Client: My target is a TIGR04076 family protein from Marseilla massiliensis. Where does the binder sit on it?

Consultant: In the model, it lies against a helical stretch and the neighbouring loops. All structures and outcomes here are computed rather than measured, with each mutation's effect inferred from the predicted interface.

Client: Here is the target: MKKVKITVLKREFKADLAAEYGCDGLGPCGRLKDGQVFYAGIDCPPGLCNTAWKCMHQYIFALQNGVESFFFDNWCRQPRTAIACCNDGFRPVYFKLETTDEDIPNPEKK

And the starting design, a 67-residue minibinder: GGMREIERLLRKVIKKFKNIKSEEEAKEFVRLFKEIKKKAKTGDELFFVQGVLPIYVNQYPSIRKYV

Folding the sequences together gives this model.
Amino acid sequence: MKKVKITVLKREFKADLAAEYGCDGLGPCGRLKDGQVFYAGIDCPPGLCNTAWKCMHQYIFALQNGVESFFFDNWCRQPRTAIACCNDGFRPVYFKLETTDEDIPNPEKK
Amino acid sequence: GGMREIERLLRKVIKKFKNIKSEEEAKEFVRLFKEIKKKAKTGDELFFVQGVLPIYVNQYPSIRKYV
Repeated sequence: MKKVKITVLKREFKADLAAEYGCDGLGPCGRLKDGQVFYAGIDCPPGLCNTAWKCMHQYIFALQNGVESFFFDNWCRQPRTAIACCNDGFRPVYFKLETTDEDIPNPEKK
Repeated sequence: GGMREIERLLRKVIKKFKNIKSEEEAKEFVRLFKEIKKKAKTGDELFFVQGVLPIYVNQYPSIRKYV
């Protein structure tokens, strides 16, 4: 299995939705920064929020196991790449997921 | 935990069937995947397993008819 590189592409804020349905003081995600990088082995990497991990875990797992593409042909320009986001409807964070050439050490070891 | 076991089982199936080329392999892949789905005990485990299957249907379109 290969490690997956996770890059924070941008932090969005849906100001129209927040104005209508959100509490006062909502703004973009304060936990992550644009351009921040994580490397995923077996577990959610330190500093990545668990909610983002849960909604991306299936893509990360598939990339780690050699999947080349998602959804349909011609979705992503590059193989072994996905564009994903967390499921926060007011302030989604967008990620690039890329398979690396680095092996995960013994993924069956506890 | 249970998620770690689900991942381990899925990795074994995926490794065994790296290049699905026959109807027999496609049918067995889906059968084994469904057995792993039955082991999911939490909502997080079920969500994960159910999210992985469509990815492999995209990679191996021949398995769709056995899903």

Explain whether the I55T mutant gains or loses affinity.

Consultant: Neither; predicted affinity is conserved, so we keep the starting design. Ile55, in the binder's third helix, rests against the target's Gln58, Tyr59, Ala62, Val67 and Phe70. The smaller threonine lets go of Ala62 and Val67, but the binder's Tyr56 picks up Ala62 and its Asn58 shifts from target Phe71 to Phe70, which may compensate.

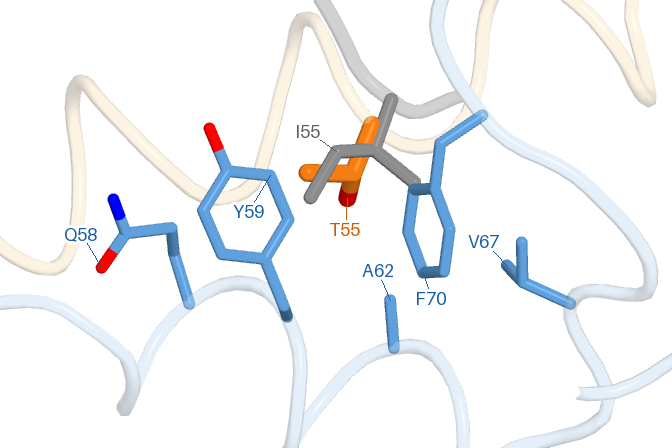
I55T beside target Gln58, Tyr59, Ala62, Val67 and Phe70, with the old side chain gray, the new one orange and the target's residues blue. The close-ups each come from a single predicted structure, whose polar contacts are dashed; the text goes by what most predictions agree on, which may be fewer bonds.

Client: Does the mutant with R4I, F48M and Y56H lose affinity?

Consultant: Yes, affinity is predicted to fall, and the binder can no longer be placed reliably. Its Arg4, in the first helix, had a salt bridge to target Asp43, which isoleucine cannot make. In the third helix, Phe48 lay against the target's His57, Gln58 and Phe61, and Tyr56 against Val67. Any of these changes could be responsible.

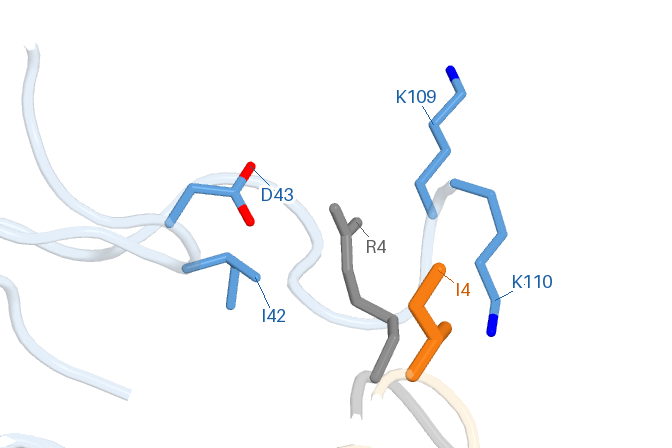
R4I, overlaid on the earlier design's pose, with target Ile42, Asp43, Lys109 and Lys110.

Client: True or false: G51K would boost affinity.

Consultant: True, predicted affinity goes up, and this becomes the best design so far. The binder's Gly51, in the third helix, only grazes target Gln58. Lysine lies against that residue and hydrogen-bonds to the backbone of target Lys54. It probably fills a gap, and may also steady the helix, since glycine is a poor helix former.

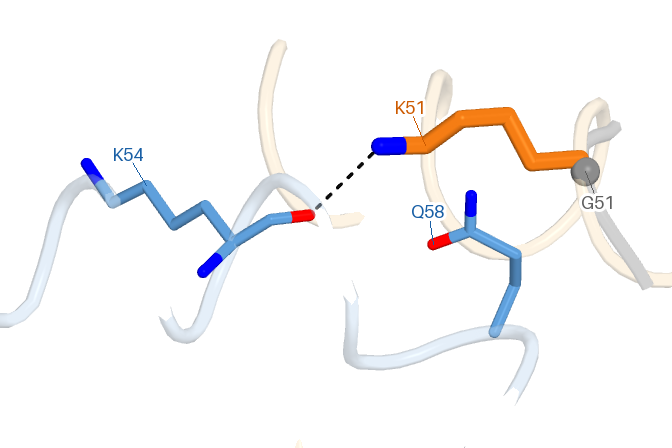
G51K with target Lys54 and Gln58.

Client: Any binding penalty from E5I, R11M and I14L together?

Consultant: Yes, a predicted penalty against the best design so far, so we keep only G51K. All three lie in the binder's first helix. Position 5 has no lasting target contact either way, and Leu14 keeps target Phe61 while adding Asn65. Met11 still touches the target's Met1 and Phe61 but lacks arginine's salt bridge to Glu108, a plausible cause that this mutant doesn't isolate.

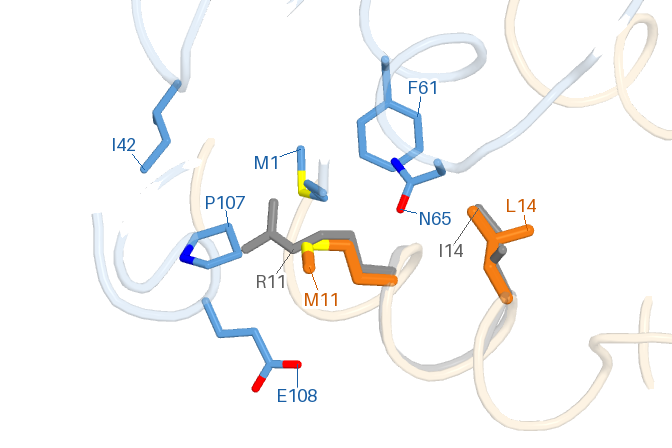
R11M and I14L with target Met1, Phe61, Asn65 and Glu108.

Client: Could you help me understand how F48W affects recognition of the target?

Consultant: Predicted recognition suffers badly, with no dependable placement of the binder. Its Phe48 sits against the target's His57, Gln58 and Phe61. Tryptophan is also aromatic, but its larger double ring may not fit there.

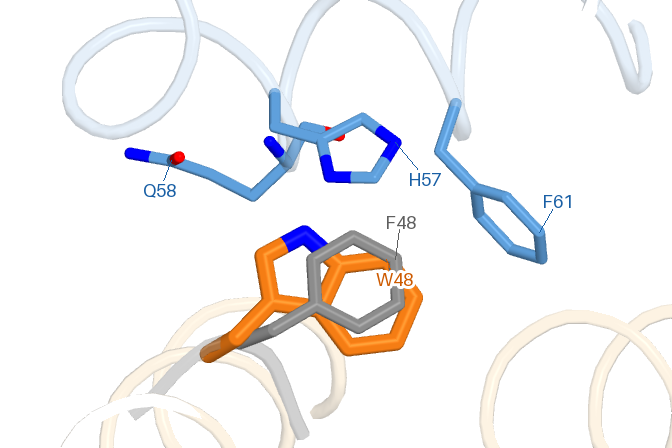
F48W with target His57, Gln58 and Phe61.

Client: What consequence do R4K, R11K and F48L have for binding?

Consultant: Predicted binding becomes much weaker, and the binder's position is uncertain. The lysines keep the charges that paired with target Asp43 and Glu108, though with shorter reach. Leucine stays hydrophobic but removes the flat ring beside target Phe61. Their effects can't be separated here.

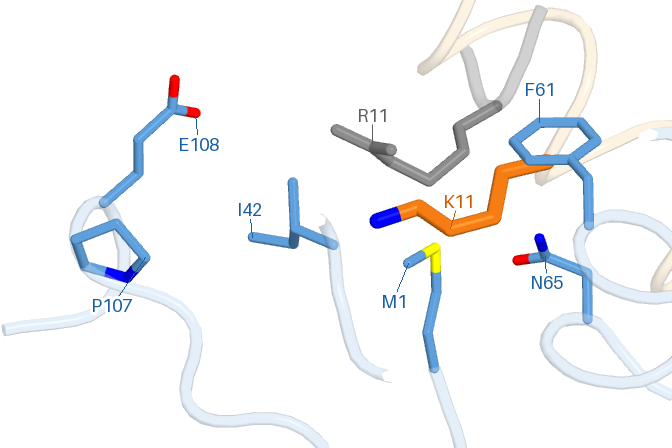
R11K with target Met1, Phe61 and Glu108.

Client: Explain whether combining E5D, I14K and I55E gains or loses affinity.

Consultant: It loses a great deal of predicted affinity, and no trustworthy arrangement emerges. The binder's Glu5 had no stable contact, but Ile14 touched target Phe61, and Ile55 sat among the target's Tyr59, Ala62, Val67 and Phe70. Putting charges against those largely nonpolar surfaces is probably costly, since charged groups must shed water to get there.

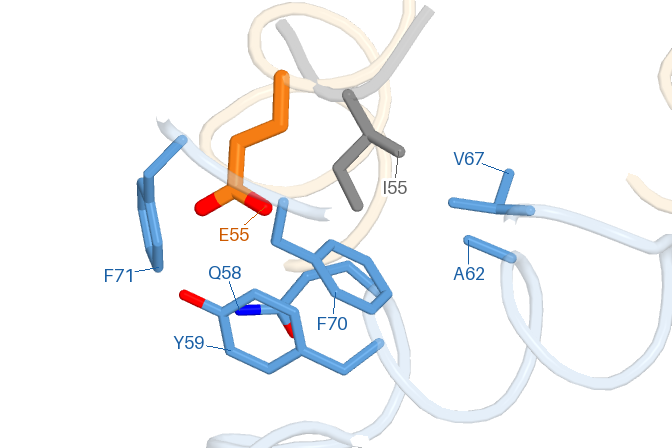
I55E, overlaid on the earlier design's pose, with target Tyr59, Ala62, Val67 and Phe70.

Client: Does the F48Q mutant lose affinity?

Consultant: Yes, the predicted loss is large, and the model cannot settle where the binder goes. Glutamine is flexible and polar, so it presumably cannot replace the broad nonpolar face that phenylalanine offers the target's His57 and Phe61.

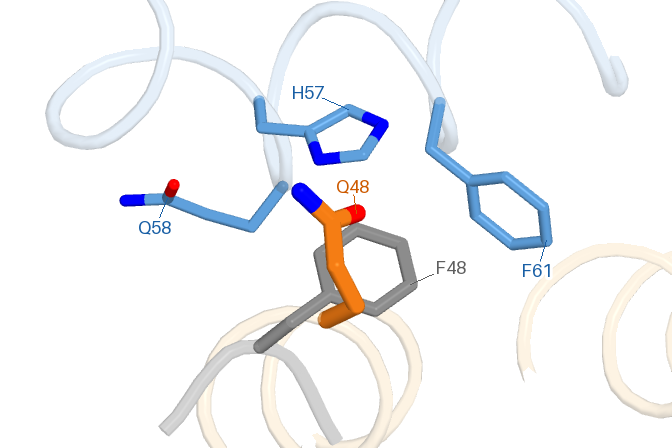
F48Q, overlaid on the earlier design's pose, with target His57, Gln58 and Phe61.

Client: True or false: L10F would raise affinity.

Consultant: False; predicted affinity goes down. Leucine and phenylalanine both touch target Phe61 from the binder's first helix, but the mutant loses the contact between binder Arg4 and target Ile42. The bulkier ring may nudge the helix, though the contacts don't establish that.

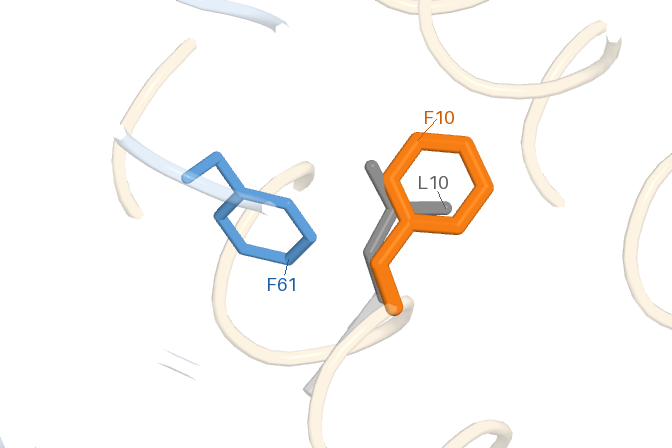
L10F with target Phe61.

Client: Any binding penalty from Q59K?

Consultant: None predicted, and no bonus either, so Gln59 stays. From the binder's third helix, it touches target Val67 and hydrogen-bonds to the backbone of Ser69. Lysine merely brushes the target's Gly66 and Val67, and binder Arg4 again loses target Ile42. These contacts seem dispensable, so that Ile42 loss alone is unlikely to explain L10F.

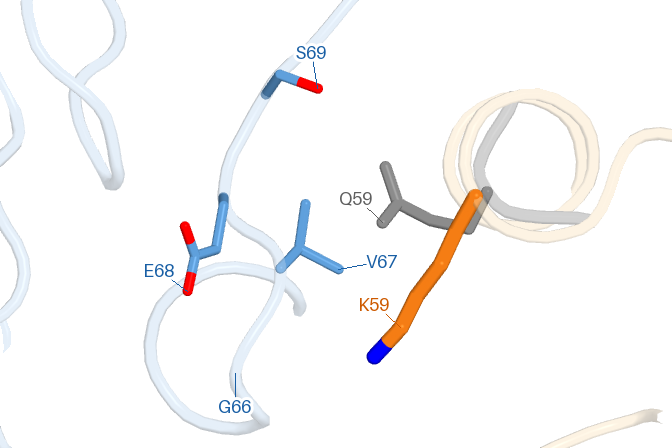
Q59K with target Gly66, Val67, Glu68 and Ser69.

Client: I wonder how R4K alone affects recognition.

Consultant: Predicted recognition looks essentially the same, and we keep arginine. Lysine gives up target Ile42 but retains the Asp43 salt bridge and the Lys110 contact, so either positive side chain appears to serve. That points to R11K, F48L or the combination as the trouble in the earlier mutant containing R4K.

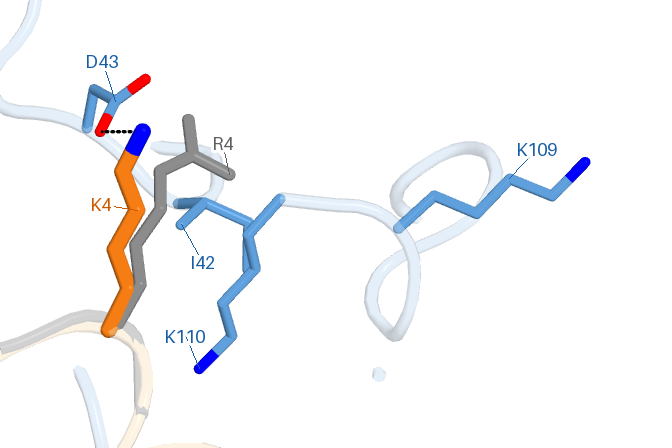
R4K with target Ile42, Asp43, Lys109 and Lys110.

Client: What do R11N, I14E and V52A together do to binding?

Consultant: Binding is predicted to become far weaker, with no reliable docking. The binder's Arg11, Ile14 and Val52 all touched target Phe61. Asparagine cannot form the salt bridge to target Glu108, glutamate brings charge beside the ring, and alanine offers less nonpolar surface. Each could contribute.

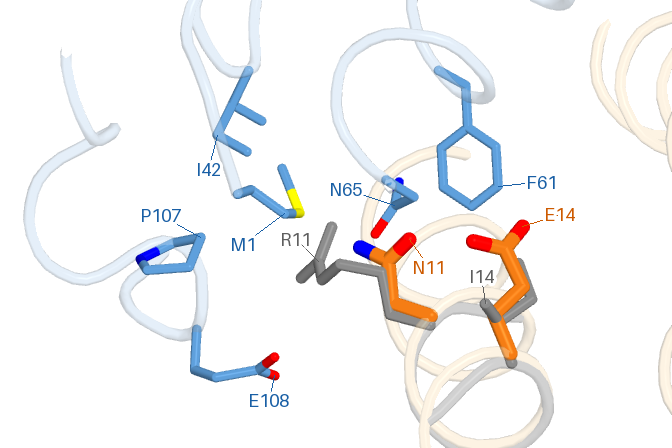
R11N and I14E, overlaid on the earlier design's pose, with target Met1, Phe61, Asn65 and Glu108.

Client: Explain whether the mutant with R11Y, K51V and Q59L gains or loses affinity.

Consultant: It loses predicted affinity heavily, and its placement is doubtful. The new side chains cannot reproduce the binder's salt bridge to target Glu108 or its hydrogen bonds to the backbones of target Lys54 and Ser69. Q59K lost the Ser69 bond harmlessly, so suspicion falls more on positions 11 and 51.

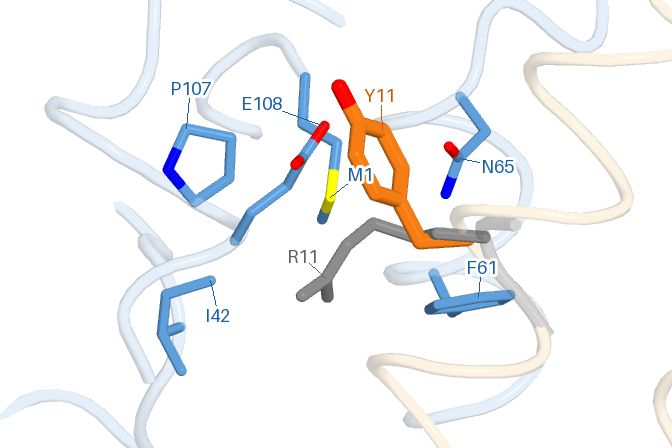
R11Y with target Met1, Phe61 and Glu108.

Client: Does the K51N mutant lose affinity?

Consultant: No, predicted affinity is preserved, and Lys51 stays. Asparagine still lies against target Gln58 but drops the hydrogen bond to the Lys54 backbone. The advantage over glycine therefore seems to need neither that bond nor a positive charge; a polar side chain reaching Gln58 may be enough.

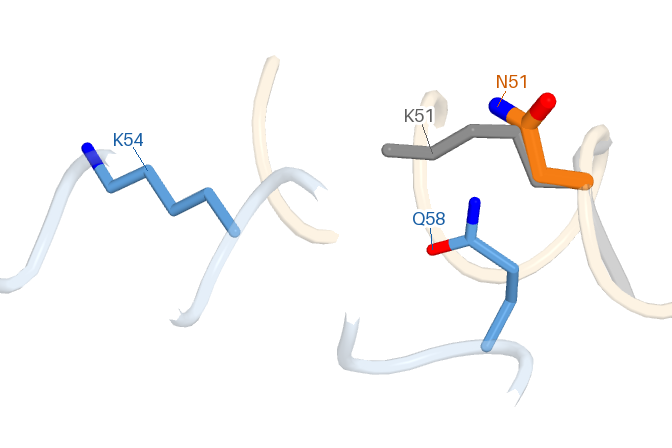
K51N with target Lys54 and Gln58.

Client: True or false: L10Q would boost affinity.

Consultant: False; predicted affinity drops sharply, and the model finds no convincing position for the binder. Glutamine puts a polar amide where leucine met target Phe61. Taken with L10F, this suggests the spot needs a nonpolar side chain of moderate size.

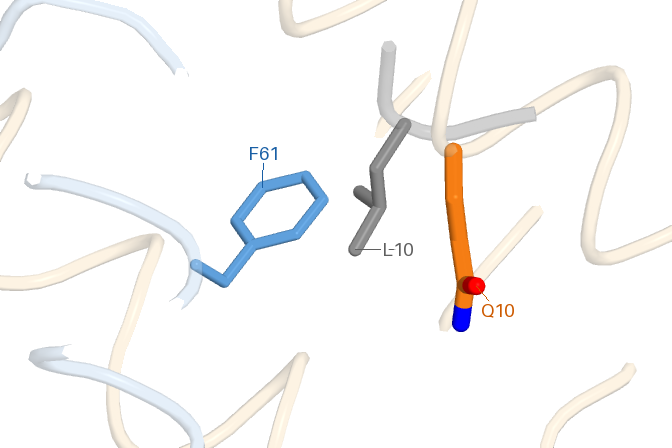
L10Q, overlaid on the earlier design's pose, with target Phe61.

Client: Any binding penalty from F48Y?

Consultant: Yes, a large predicted penalty, and the docking becomes uncertain. Tyrosine adds only a hydroxyl, which may lack room or a hydrogen-bond partner near the target's His57, Gln58 and Phe61. With tryptophan and glutamine also faring badly, this position seems selective for both shape and polarity.

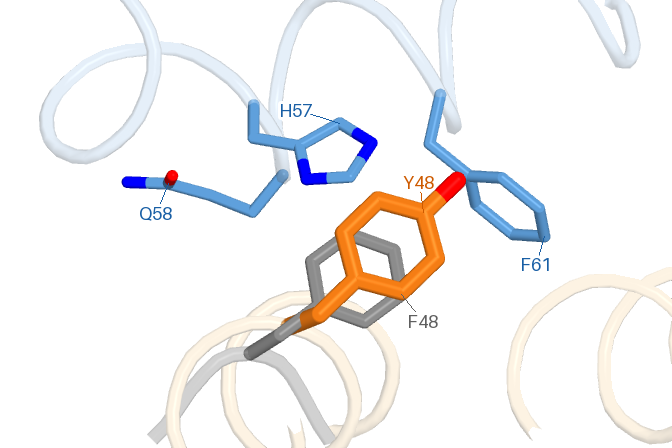
F48Y, overlaid on the earlier design's pose, with target His57, Gln58 and Phe61.

Client: Help me understand how G1S, E7K and I14V together affect recognition.

Consultant: Predicted recognition improves, and all three join G51K in the best design so far. In the binder's first helix, Glu7 hydrogen-bonded to target His57; Lys7 instead bonds to the backbone of target Ile42, while still touching Phe61. Val14 trades target Phe61 for Asn65, and Ser1 gives up glycine's faint touch on target Lys110. Lysine's reach to a backbone carbonyl is an attractive explanation, but no mutant tests it alone.

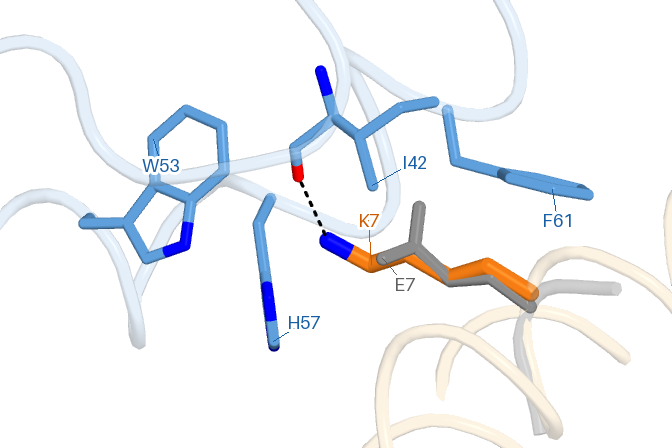
E7K with target Ile42, Trp53, His57 and Phe61.

Client: What consequence does A26K have for binding?

Consultant: Predicted binding becomes weaker, so Ala26 stays. It lies in the binder's second helix, where neither residue makes lasting target contact. Binder Lys7 gains a contact with target His57, which doesn't explain the decline. The longer, charged side chain might disturb the binder's own fold.

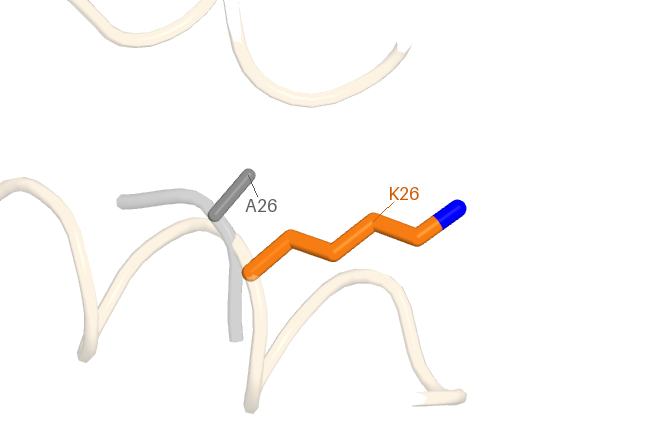
A26K, with no target residue near enough to be drawn.

Client: Explain whether the F47D mutant gains or loses affinity.

Consultant: It gains a great deal of predicted affinity, and we keep it. Neither residue at this third-helix position holds a target contact. Binder Lys7 gains target His57, as it did with A26K, and binder Lys51 loses its bond to the target's Lys54 backbone, so the contacts don't account for the gain. Aspartate may suit the early part of the helix, or favorably offset nearby positive charge.

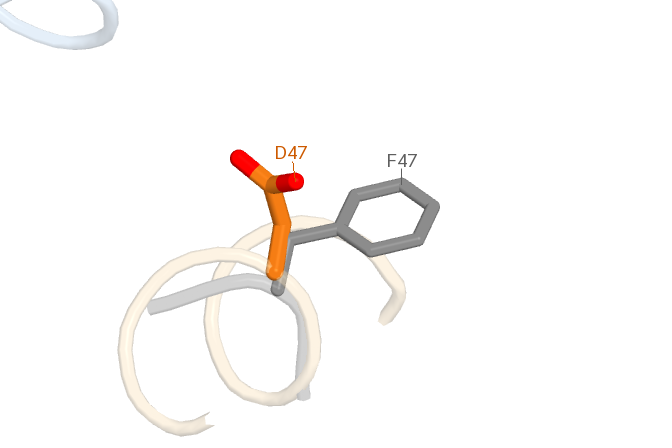
F47D, with no target residue near enough to be drawn.

Client: Which design is best overall?

Consultant: That one, carrying G1S, E7K, I14V, F47D and G51K. It is predicted to bind far better than the starting design, with a confidently modelled interface.

Its sequence is: SGMREIKRLLRKVVKKFKNIKSEEEAKEFVRLFKEIKKKAKTGDELDFVQKVLPIYVNQYPSIRKYV

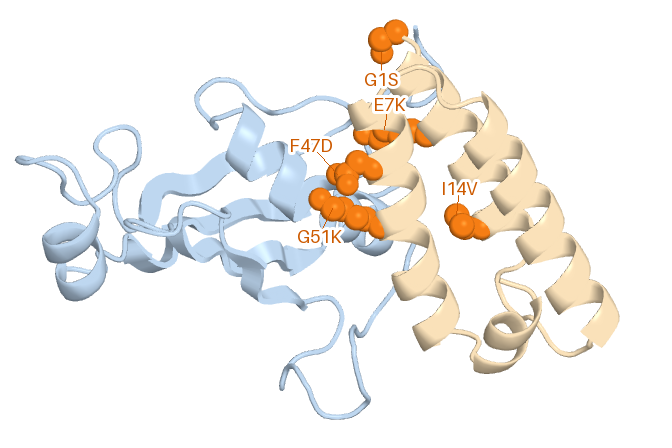
The final complex, with the target pale blue, the binder pale orange and the side chains that differ from the start as orange spheres.

Client: So what does this target want from a binder?

Consultant: The predictions favor a closely fitted nonpolar patch around the target's Phe61 and His57. That means phenylalanine at binder position 48 and leucine at 10, supported by Val52, which was never changed alone. Binder Ile55 covers the target's Tyr59, Val67 and Phe70, though threonine is tolerated.

Around that patch, they favor arginine or lysine at binder position 4 for target Asp43, and lysine or asparagine over glycine at 51, beside target Gln58. Arg11, paired with target Glu108, looks worth keeping: every mutant replacing it fares worse, although each carries other mutations. Lys7 and Val14 are supported only as a set with Ser1. Away from direct contact, the predictions prefer aspartate at 47 and alanine at 26.

They argue against larger or more polar side chains at binder positions 10 and 48 and, less certainly, against charges at 14 and 55.